Designing a nanobody against a melon ribosomal RNA processing protein

The target is ribosomal RNA processing protein 1 homolog A-like from Cucumis melo, possibly a single domain of it: MEEVVEGDQNFTSLVMLLAFFNKATRDKTLRVIIKIWLPTQTSLFVGDMKKLWNGLFYCVWHTNKVPVQSKIINRLASLLLHLNLLFTFQYFSVFLVTMHCEWVEIDALRLDKFYLLIRRFVHQFFALLKKHSWDLELCCRLVQVLEQRVFFTNDKFHGNGNGVSYQIASVFLKELRHFFPFGRKLSMSCSSHSFFQ

The starting nanobody, numbered sequentially along its chain, is: QVQLVESGGGLVRTGGSLRLSCAASGSIGDLSLYKWYRQAPGLQREWIATILDEDTTAYASSVEGRFTGSRENEETVYLYLNNLEPEDTAVYYCEVFLLERIKRYWGQGTQVTVSS

Computed backbone of the complex, before any changes:
Amino acid sequence: MEEVVEGDQNFTSLVMLLAFFNKATRDKTLRVIIKIWLPTQTSLFVGDMKKLWNGLFYCVWHTNKVPVQSKIINRLASLLLHLNLLFTFQYFSVFLVTMHCEWVEIDALRLDKFYLLIRRFVHQFFALLKKHSWDLELCCRLVQVLEQRVFFTNDKFHGNGNGVSYQIASVFLKELRHFFPFGRKLSMSCSSHSFFQ
Amino acid sequence: QVQLVESGGGLVRTGGSLRLSCAASGSIGDLSLYKWYRQAPGLQREWIATILDEDTTAYASSVEGRFTGSRENEETVYLYLNNLEPEDTAVYYCEVFLLERIKRYWGQGTQVTVSS
């Protein structure tokens, strides 16, 4: 059982307000979380980050109009560039866990927006690495997150559908080529052999 | 600045009822979430109710079915205490969370005493 840290009392209220009862309340709370609260955070308990992502996931789940979907997805993904760096890895890691846990429940009508969500998150994470000049330690940490959350989560206890791991891997390679088109090699001591060869 | 004032406490016999009020003053903004707590002498403060609106309430198991929360407006919530027992004797506190400020405020409490 994880204890709530002192600052988590505001978190508990925010997650409750993000709950599914009143759309106007959920929308206002989502805006406050994205624009104000998350950028001021440096860490959360893992259990609390999972609760947050469950709420964020269903905010995306409930969007039906393409312009609204794109706006929310882009805002969630762009946070990767605006959060505390260590917190960003927590945010991204739990995003991957959430996608694995919820993938089997995503029906055909909703697949496209969750594909877009994955693509935008991977794109923005590469943009973050580029912002930090492809720092070797950050690249290695990303590889470790991907190894743990994408390549070792293919069983029913993690909620993993086999398709989501393939989608994440495919998106990763596509975005990598976007940032490193033809003829240029990325050198990373931790992962360069596995990514580029 | 926001101030909360609880009222409605007092002395009541076992089986009796009280209505507690929590009135907020100052700039509340657009969305607020209220909680009720109580603290008996020598014990830790205990959560007892959460009130967002008429349909969004939650209660601790120790008071569920006996206590009912309601909300009149953005600045005022009530807690109806029914079938009171001596173990309900405590100072009752109201807390408000203001979404726009991402901040919580507490009242100074109102005493409820249940005599046998």
């Amino acid at each position: 059982m994880e204890e709530v840290v002192e600052g988590d009392q505001n978190f508990t209220s925010l997650v409750m307000l993000l709950a599914f009862f009143n759309k106007a309340t959920r929308d206002k709370t989502l805006r406050v979380i994205i624009k104000i609260w998350l950028p001021t955070q440096t860490s959360l308990f893992v259990g609390d980050m999972k609760k947050l992502w469950n709420g964020l996931f269903y905010c995306v789940w409930h969007t039906n109009k393409v312009p609204v979907q794109s706006k929310i997805i882009n805002r969630l993904a762009s946070l990767l560039l605006h959060l505390n760096l260590l917190f960003t890895f927590q945010y991204f890691s739990v995003f991957l866990v959430t996608m694995h846990c919820e993938w089997v429940e995503i029906d055909a009508l909703r697949l496209d927006k969750f594909y877009l969500l994955i693509r935008r998150f991977v794109h923005q994470f590469f943009a973050l690495l580029k912002k930090h000049s492809w720092d070797l330690e950050l690249c290695c940490r990303l590889v470790q997150v991907l190894e743990q959350r994408v390549f070792f989560t293919n069983d029913k206890f993690h909620g993993n559908g086999n398709g989501v791991s393939y989608q994440i891997a495919s998106v990763f390679l596509k975005e990598l080529r976007h940032f490193f088109p033809f003829g240029r090699k990325l050198s990373m001591s931790c992962s360069s052999h596995s990514f580029f060869q | 600045q926001v101030q909360l004032v609880e009222s409605g406490g007092g002395l009541v016999r076992t089986g009796g009822s009280l209505r507690l009020s929590c009135a907020a003053s100052g700039s509340i903004g657009d969305l607020s979430l209220y909680k009720w707590y109580r603290q008996a002498p020598g014990l830790q403060r205990e959560w007892i109710a959460t009130i967002l609106d008429e349909d969004t309430t939650a209660y601790a198991s120790s008071v569920e079915g006996r206590f009912t929360g309601s909300r009149e407006n953005e600045e005022t919530v009530y807690l109806y205490l029914n079938n009171l027992e001596p173990e309900d004797t405590a100072v009752y506190y109201c807390e408000v969370f203001l979404l726009e400020r991402i901040k919580r405020y507490w009242g100074q409490g109102t005493q409820v005493t249940v005599s046998s």

All structures and binding changes described here are computed predictions, not experimental observations.

1. What happens if the binder's CDR3 trades a hydrophobic side chain for a polar amide, with Ile102Asn? The starting design has no reliable pose, so Ile102 has no known partners. The mutation is predicted to destabilize the complex. The placement stays uncertain, leaving no contacts to explain why, and the start remains the running best.

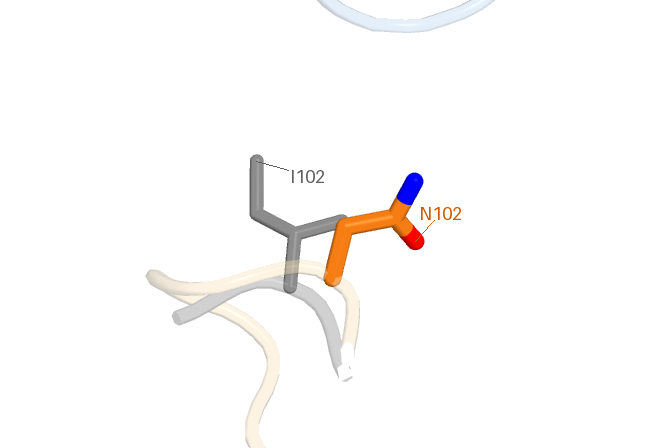
Ile102Asn with the old binder laid onto the new pose, in the close-up colours of gray for the old side chain, orange for the new and blue for the target, which here has no residue near enough to draw. Throughout, dashed lines are the polar contacts of just the one model drawn; a bond that most other predictions lack is treated as absent in the text.

2. How about Leu52Trp in CDR2 together with Leu99Glu in CDR3? Neither leucine has dependable contacts. The predicted effect is negative. The pose is still unresolved, so we cannot tell whether the bulky ring, the new charge or both are responsible.

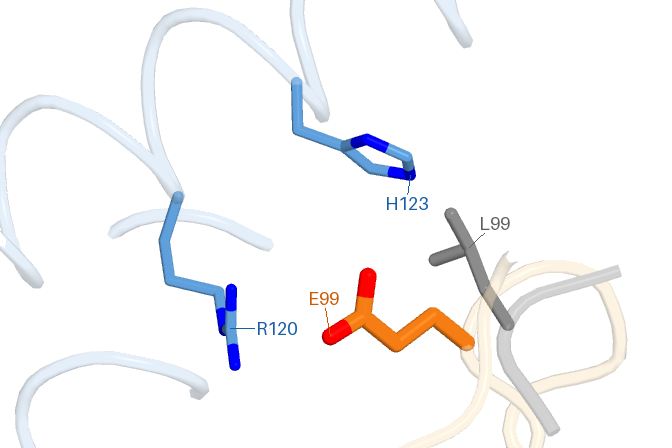
Leu99Glu near target Arg120 and His123, with the old binder laid onto the new pose.

3. What do Thr50Asp in CDR2 and Phe97Tyr in CDR3 bring? They add a charge and a hydroxyl at positions whose partners are unknown. Together they are predicted to destabilize the complex. No trustworthy pose emerges to suggest a cause.

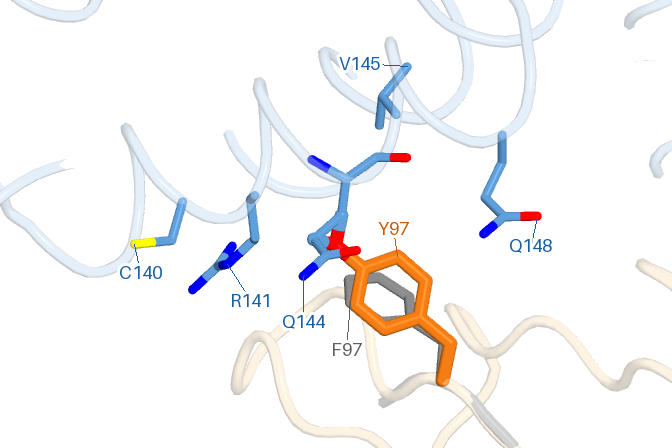
Phe97Tyr near target Arg141, Gln144, Val145 and Gln148, with the old binder laid onto the new pose.

4. Suppose the binder takes Phe97Ser alone: what follows? The ring being removed has no established contacts. This step has a negative predicted effect. Serine offers far less hydrophobic surface, which may matter, but the pose is too uncertain to say.

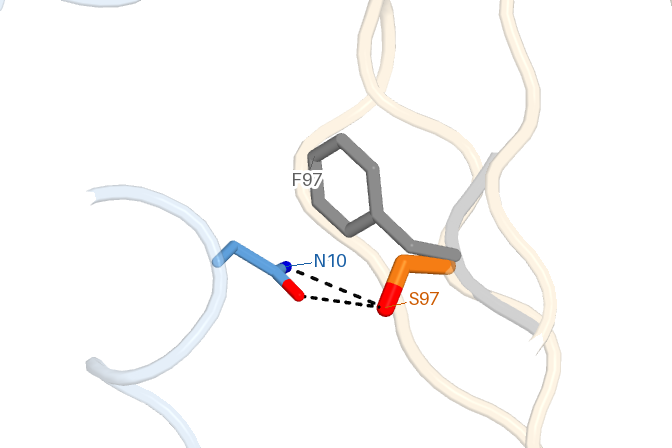
Phe97Ser beside target Asn10, with the old binder laid onto the new pose.

5. What if Leu31Ile in CDR1 is paired with Phe97Glu? Neither original residue can be placed against the target with confidence. The pair is predicted to destabilize the complex. With the binder still unplaced, this step alone cannot separate the subtle change of shape from the new charge.

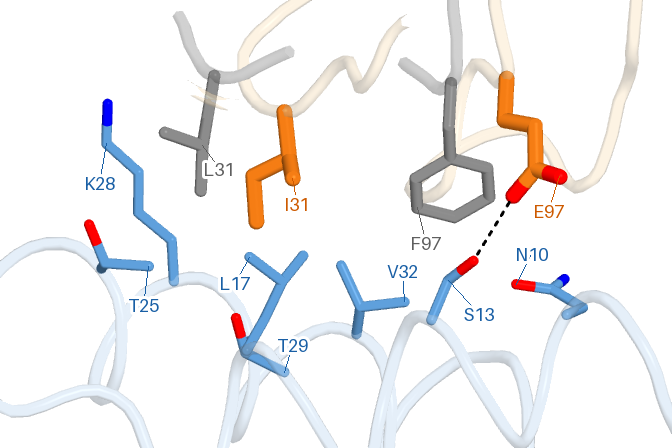
Phe97Glu and Leu31Ile with target Asn10, Ser13, Leu17, Thr25 and Lys28.

6. How do the conservative mutations Thr50Ser and Leu99Ile fare? One removes a methyl group and the other moves one, again at positions without known partners. Their predicted effect is negative. No dependable contacts account for it, and we keep the starting design.

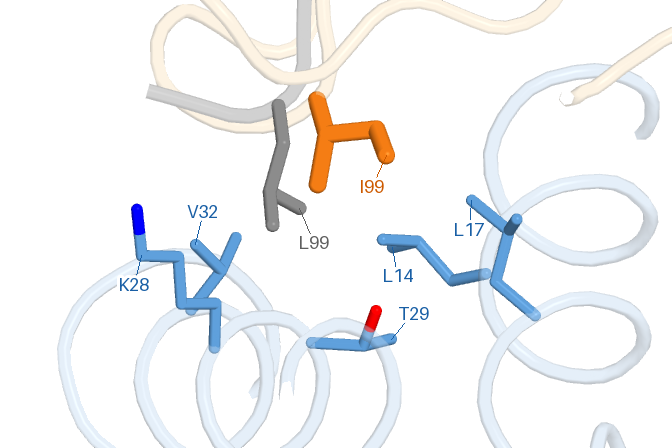
Leu99Ile among target Leu14, Leu17, Lys28, Thr29 and Val32.

7. What comes of adding a ring in CDR1 and removing one in CDR3, with Leu33Phe and Phe97Thr? The old side chains have no settled contacts. This combination is predicted to destabilize the complex. Its pose is unreliable too, so the reason stays open.

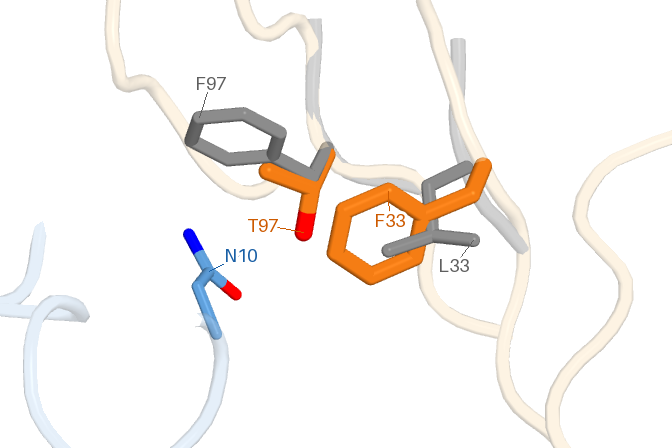
Phe97Thr and Leu33Phe with target Asn10, the old binder laid onto the new pose.

8. What does Leu31Ile do by itself? Leu31, like the rest of the starting binder, has no assignable partners. The mutation is predicted to stabilize the complex, and it gives us a new running best. A confident pose appears, with Ile31 resting against the target's helical residues Leu17, Thr25 and Lys28. Isoleucine branches closer to the backbone than leucine, which may suit this surface or steady CDR1. Since step 5 differs only by Phe97Glu, that glutamate appears to cancel the benefit.

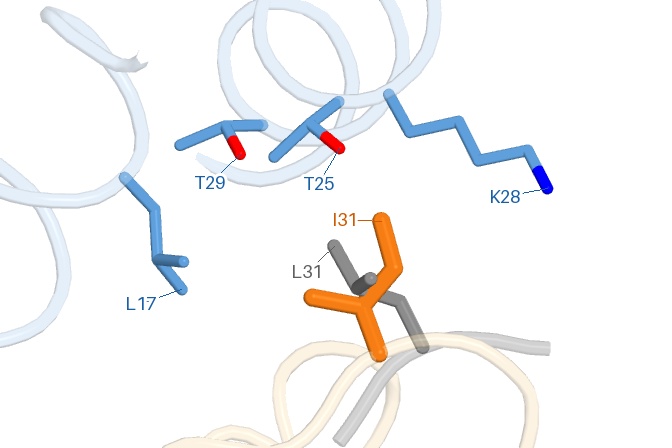
Leu31Ile against target Leu17, Thr25, Lys28 and Thr29.

9. Now consider Leu52Phe with Lys103Ala: which way do they go? The binder's Leu52 lies against target Leu17 and Phe20, while Lys103 in CDR3 makes no lasting contact. The predicted effect is positive, and both mutations join the running best. Phe52 meets target Met16 and Phe20, and Ala103 just grazes Asn10. A ring plausibly suits this hydrophobic patch, though the mutations arrive together and neither can claim the gain. Nor does step 2, also a double change, settle whether the larger tryptophan fits.

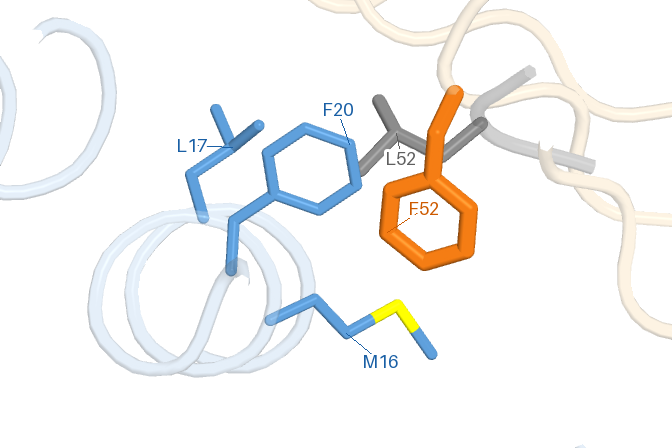
Leu52Phe beside target Met16, Leu17 and Phe20.

10. What happens when Asp30Ser accompanies the reversal Ile31Leu in CDR1? Asp30 forms a salt bridge with target Lys28, and Ile31 contacts Leu17, Thr25 and Lys28. The pair is predicted to destabilize the complex severely, so we discard it. The binder no longer has a well-defined pose. Serine cannot supply the charge, and leucine undoes step 8, so either or both could loosen the hold around Lys28.

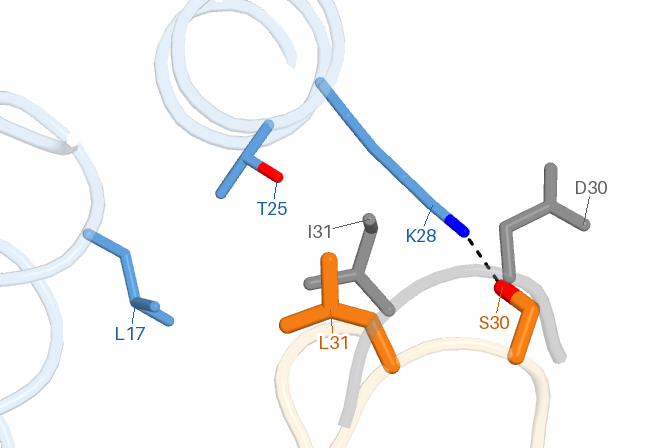
Ile31Leu and Asp30Ser with target Leu17, Thr25 and Lys28.

11. How does the interface respond to Leu33Phe plus Phe97Tyr? The binder's Leu33 touches target Ser13, and Phe97 sits against Asn10, Ser13, Leu14 and Leu17. The predicted effect is strongly negative, and the running best stands. Confidence in the pose is lost. Both side chains grow beside the same stretch of helix, so crowding is plausible, as is a poorly accommodated hydroxyl, but we cannot apportion the loss.

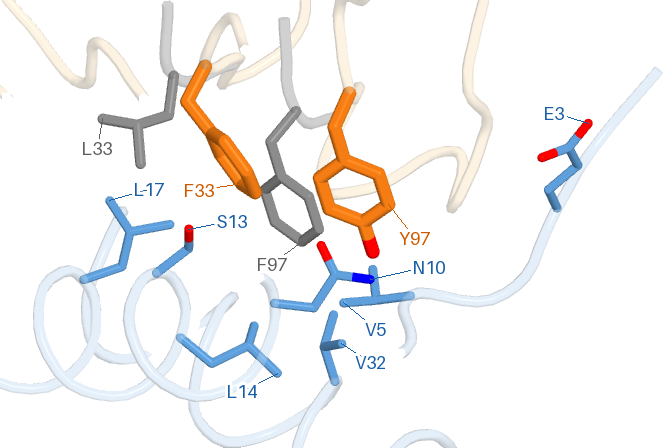
Phe97Tyr and Leu33Phe with target residues including Asn10, Ser13, Leu14 and Leu17.

12. And what of Phe97Trp on its own? Phe97 still occupies its place against target Asn10, Ser13, Leu14 and Leu17. A large destabilization of the complex is predicted, and we keep phenylalanine. The variant has no reliable placement, perhaps because the double ring is too big. With serine and glutamate also unfavorable, the site seems to need a nonpolar side chain of about phenylalanine's size and shape.

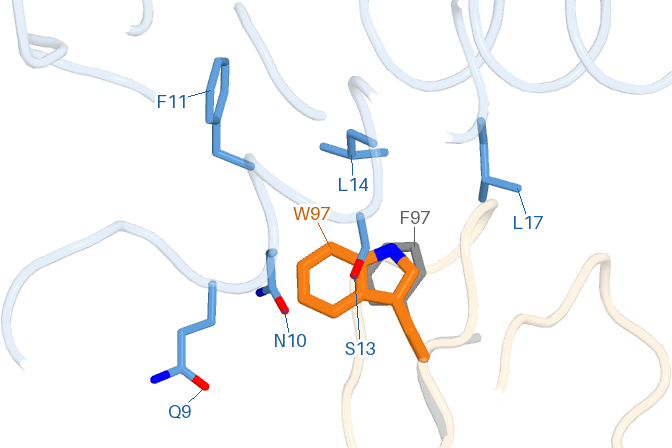
Phe97Trp near target Asn10, Ser13, Leu14 and Leu17, with the variant laid onto the earlier design's pose.

13. Does it matter which positive residue the binder carries in CDR1, as in Lys35Arg? Lys35 only brushes target Thr12, Ser13 and Met16. The mutation is predicted to stabilize the complex and is carried forward. Arg35 makes a hydrogen bond to Ser13. Since the charge is unchanged, the gain probably comes from arginine's longer reach and its broad array of hydrogen bond donors.

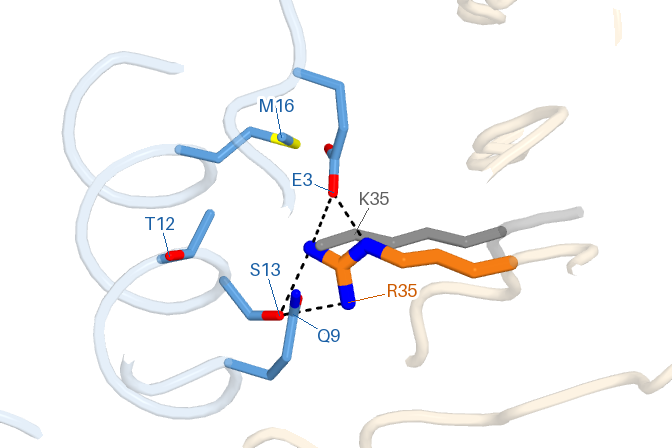
Lys35Arg with target residues including Thr12, Ser13 and Met16.

14. What if a side chain is removed entirely, through Leu33Gly? In the running best, Leu33 leans on target Ser13 and Met16. The predicted effect is sharply negative, so leucine stays. The pose becomes uncertain. Glycine probably leaves a gap against the helix and may make CDR1 too flexible. Extra bulk is not an evident answer either, since both variants with Phe33 fare poorly, although each also alters position 97.

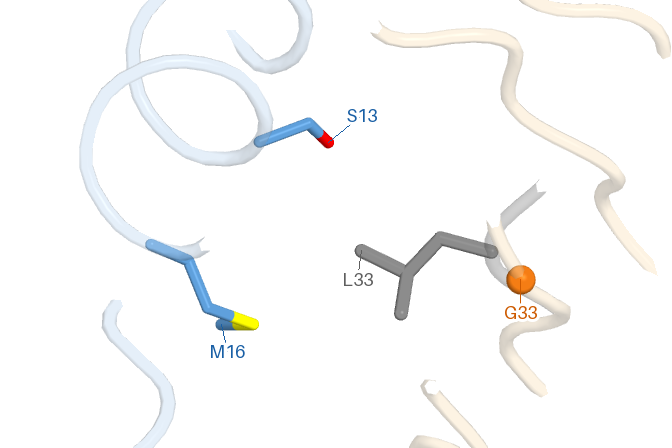
Leu33Gly beside target Ser13 and Met16, with the variant laid onto the earlier design's pose.

15. What do Thr56Tyr and Ala58Leu, both enlarging CDR2, do to the complex? Thr56 contacts target Phe20, whereas Ala58 has no consistent partner. They are predicted to stabilize it, and both are kept. Tyr56 spans the target's loop residues Phe20 and Phe21, Leu58 lightly touches Met16, and the binder's unchanged Glu54 gains contact with both phenylalanines. Wider coverage of this aromatic patch is a likely reason, though neither mutation is tested alone.

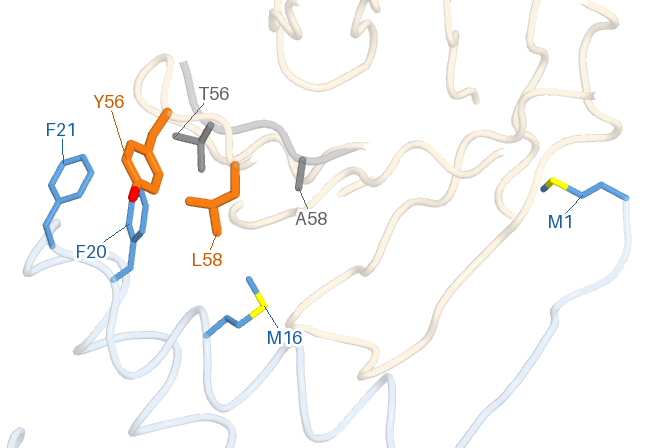
Thr56Tyr and Ala58Leu with target Met1, Met16, Phe20 and Phe21.

The best design overall carries Leu31Ile, Lys35Arg, Leu52Phe, Thr56Tyr, Ala58Leu and Lys103Ala. It has a confidently modelled interface and is predicted to form a far more stable complex than the start.

Its sequence is: QVQLVESGGGLVRTGGSLRLSCAASGSIGDISLYRWYRQAPGLQREWIATIFDEDYTLYASSVEGRFTGSRENEETVYLYLNNLEPEDTAVYYCEVFLLERIARYWGQGTQVTVSS

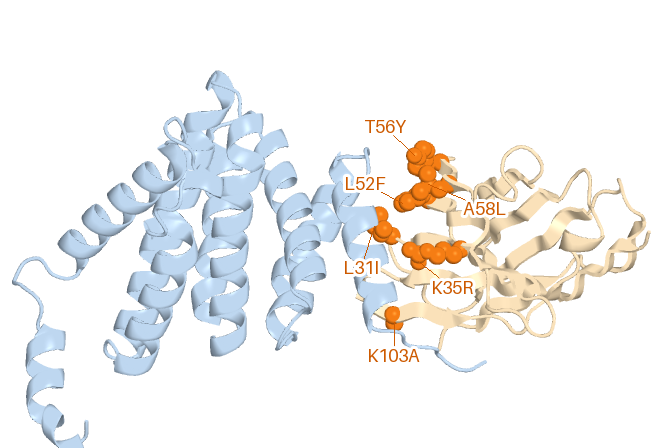
The whole final complex, with the target pale blue, the binder pale orange and the side chains that differ from the start shown as orange spheres.

So what does this target want from a binder? The predictions favor closely fitted hydrophobic side chains around its helical Leu17: isoleucine at binder position 31, leucine at 33 and phenylalanine at 97. The binder's Leu99 extends this surface to target Lys28, Thr29 and Val32, while Ile102 reaches Val32, Ile36 and Trp37. Toward the target's Phe20 and Phe21 loop, the favored design presents aromatic rings at 52 and 56, with Glu54 alongside, though their individual contributions are unresolved.

Among polar contacts, the predictions favor arginine at binder position 35 for its hydrogen bond to target Ser13. The model also retains the salt bridge from Asp30 to target Lys28, and hydrogen bonds to target Asn10 from Arg104 and the backbone of Ile102. They argue against making position 97 polar, charged or larger, stripping the side chain from 33, putting asparagine at 102, or giving up Asp30 and Ile31 together.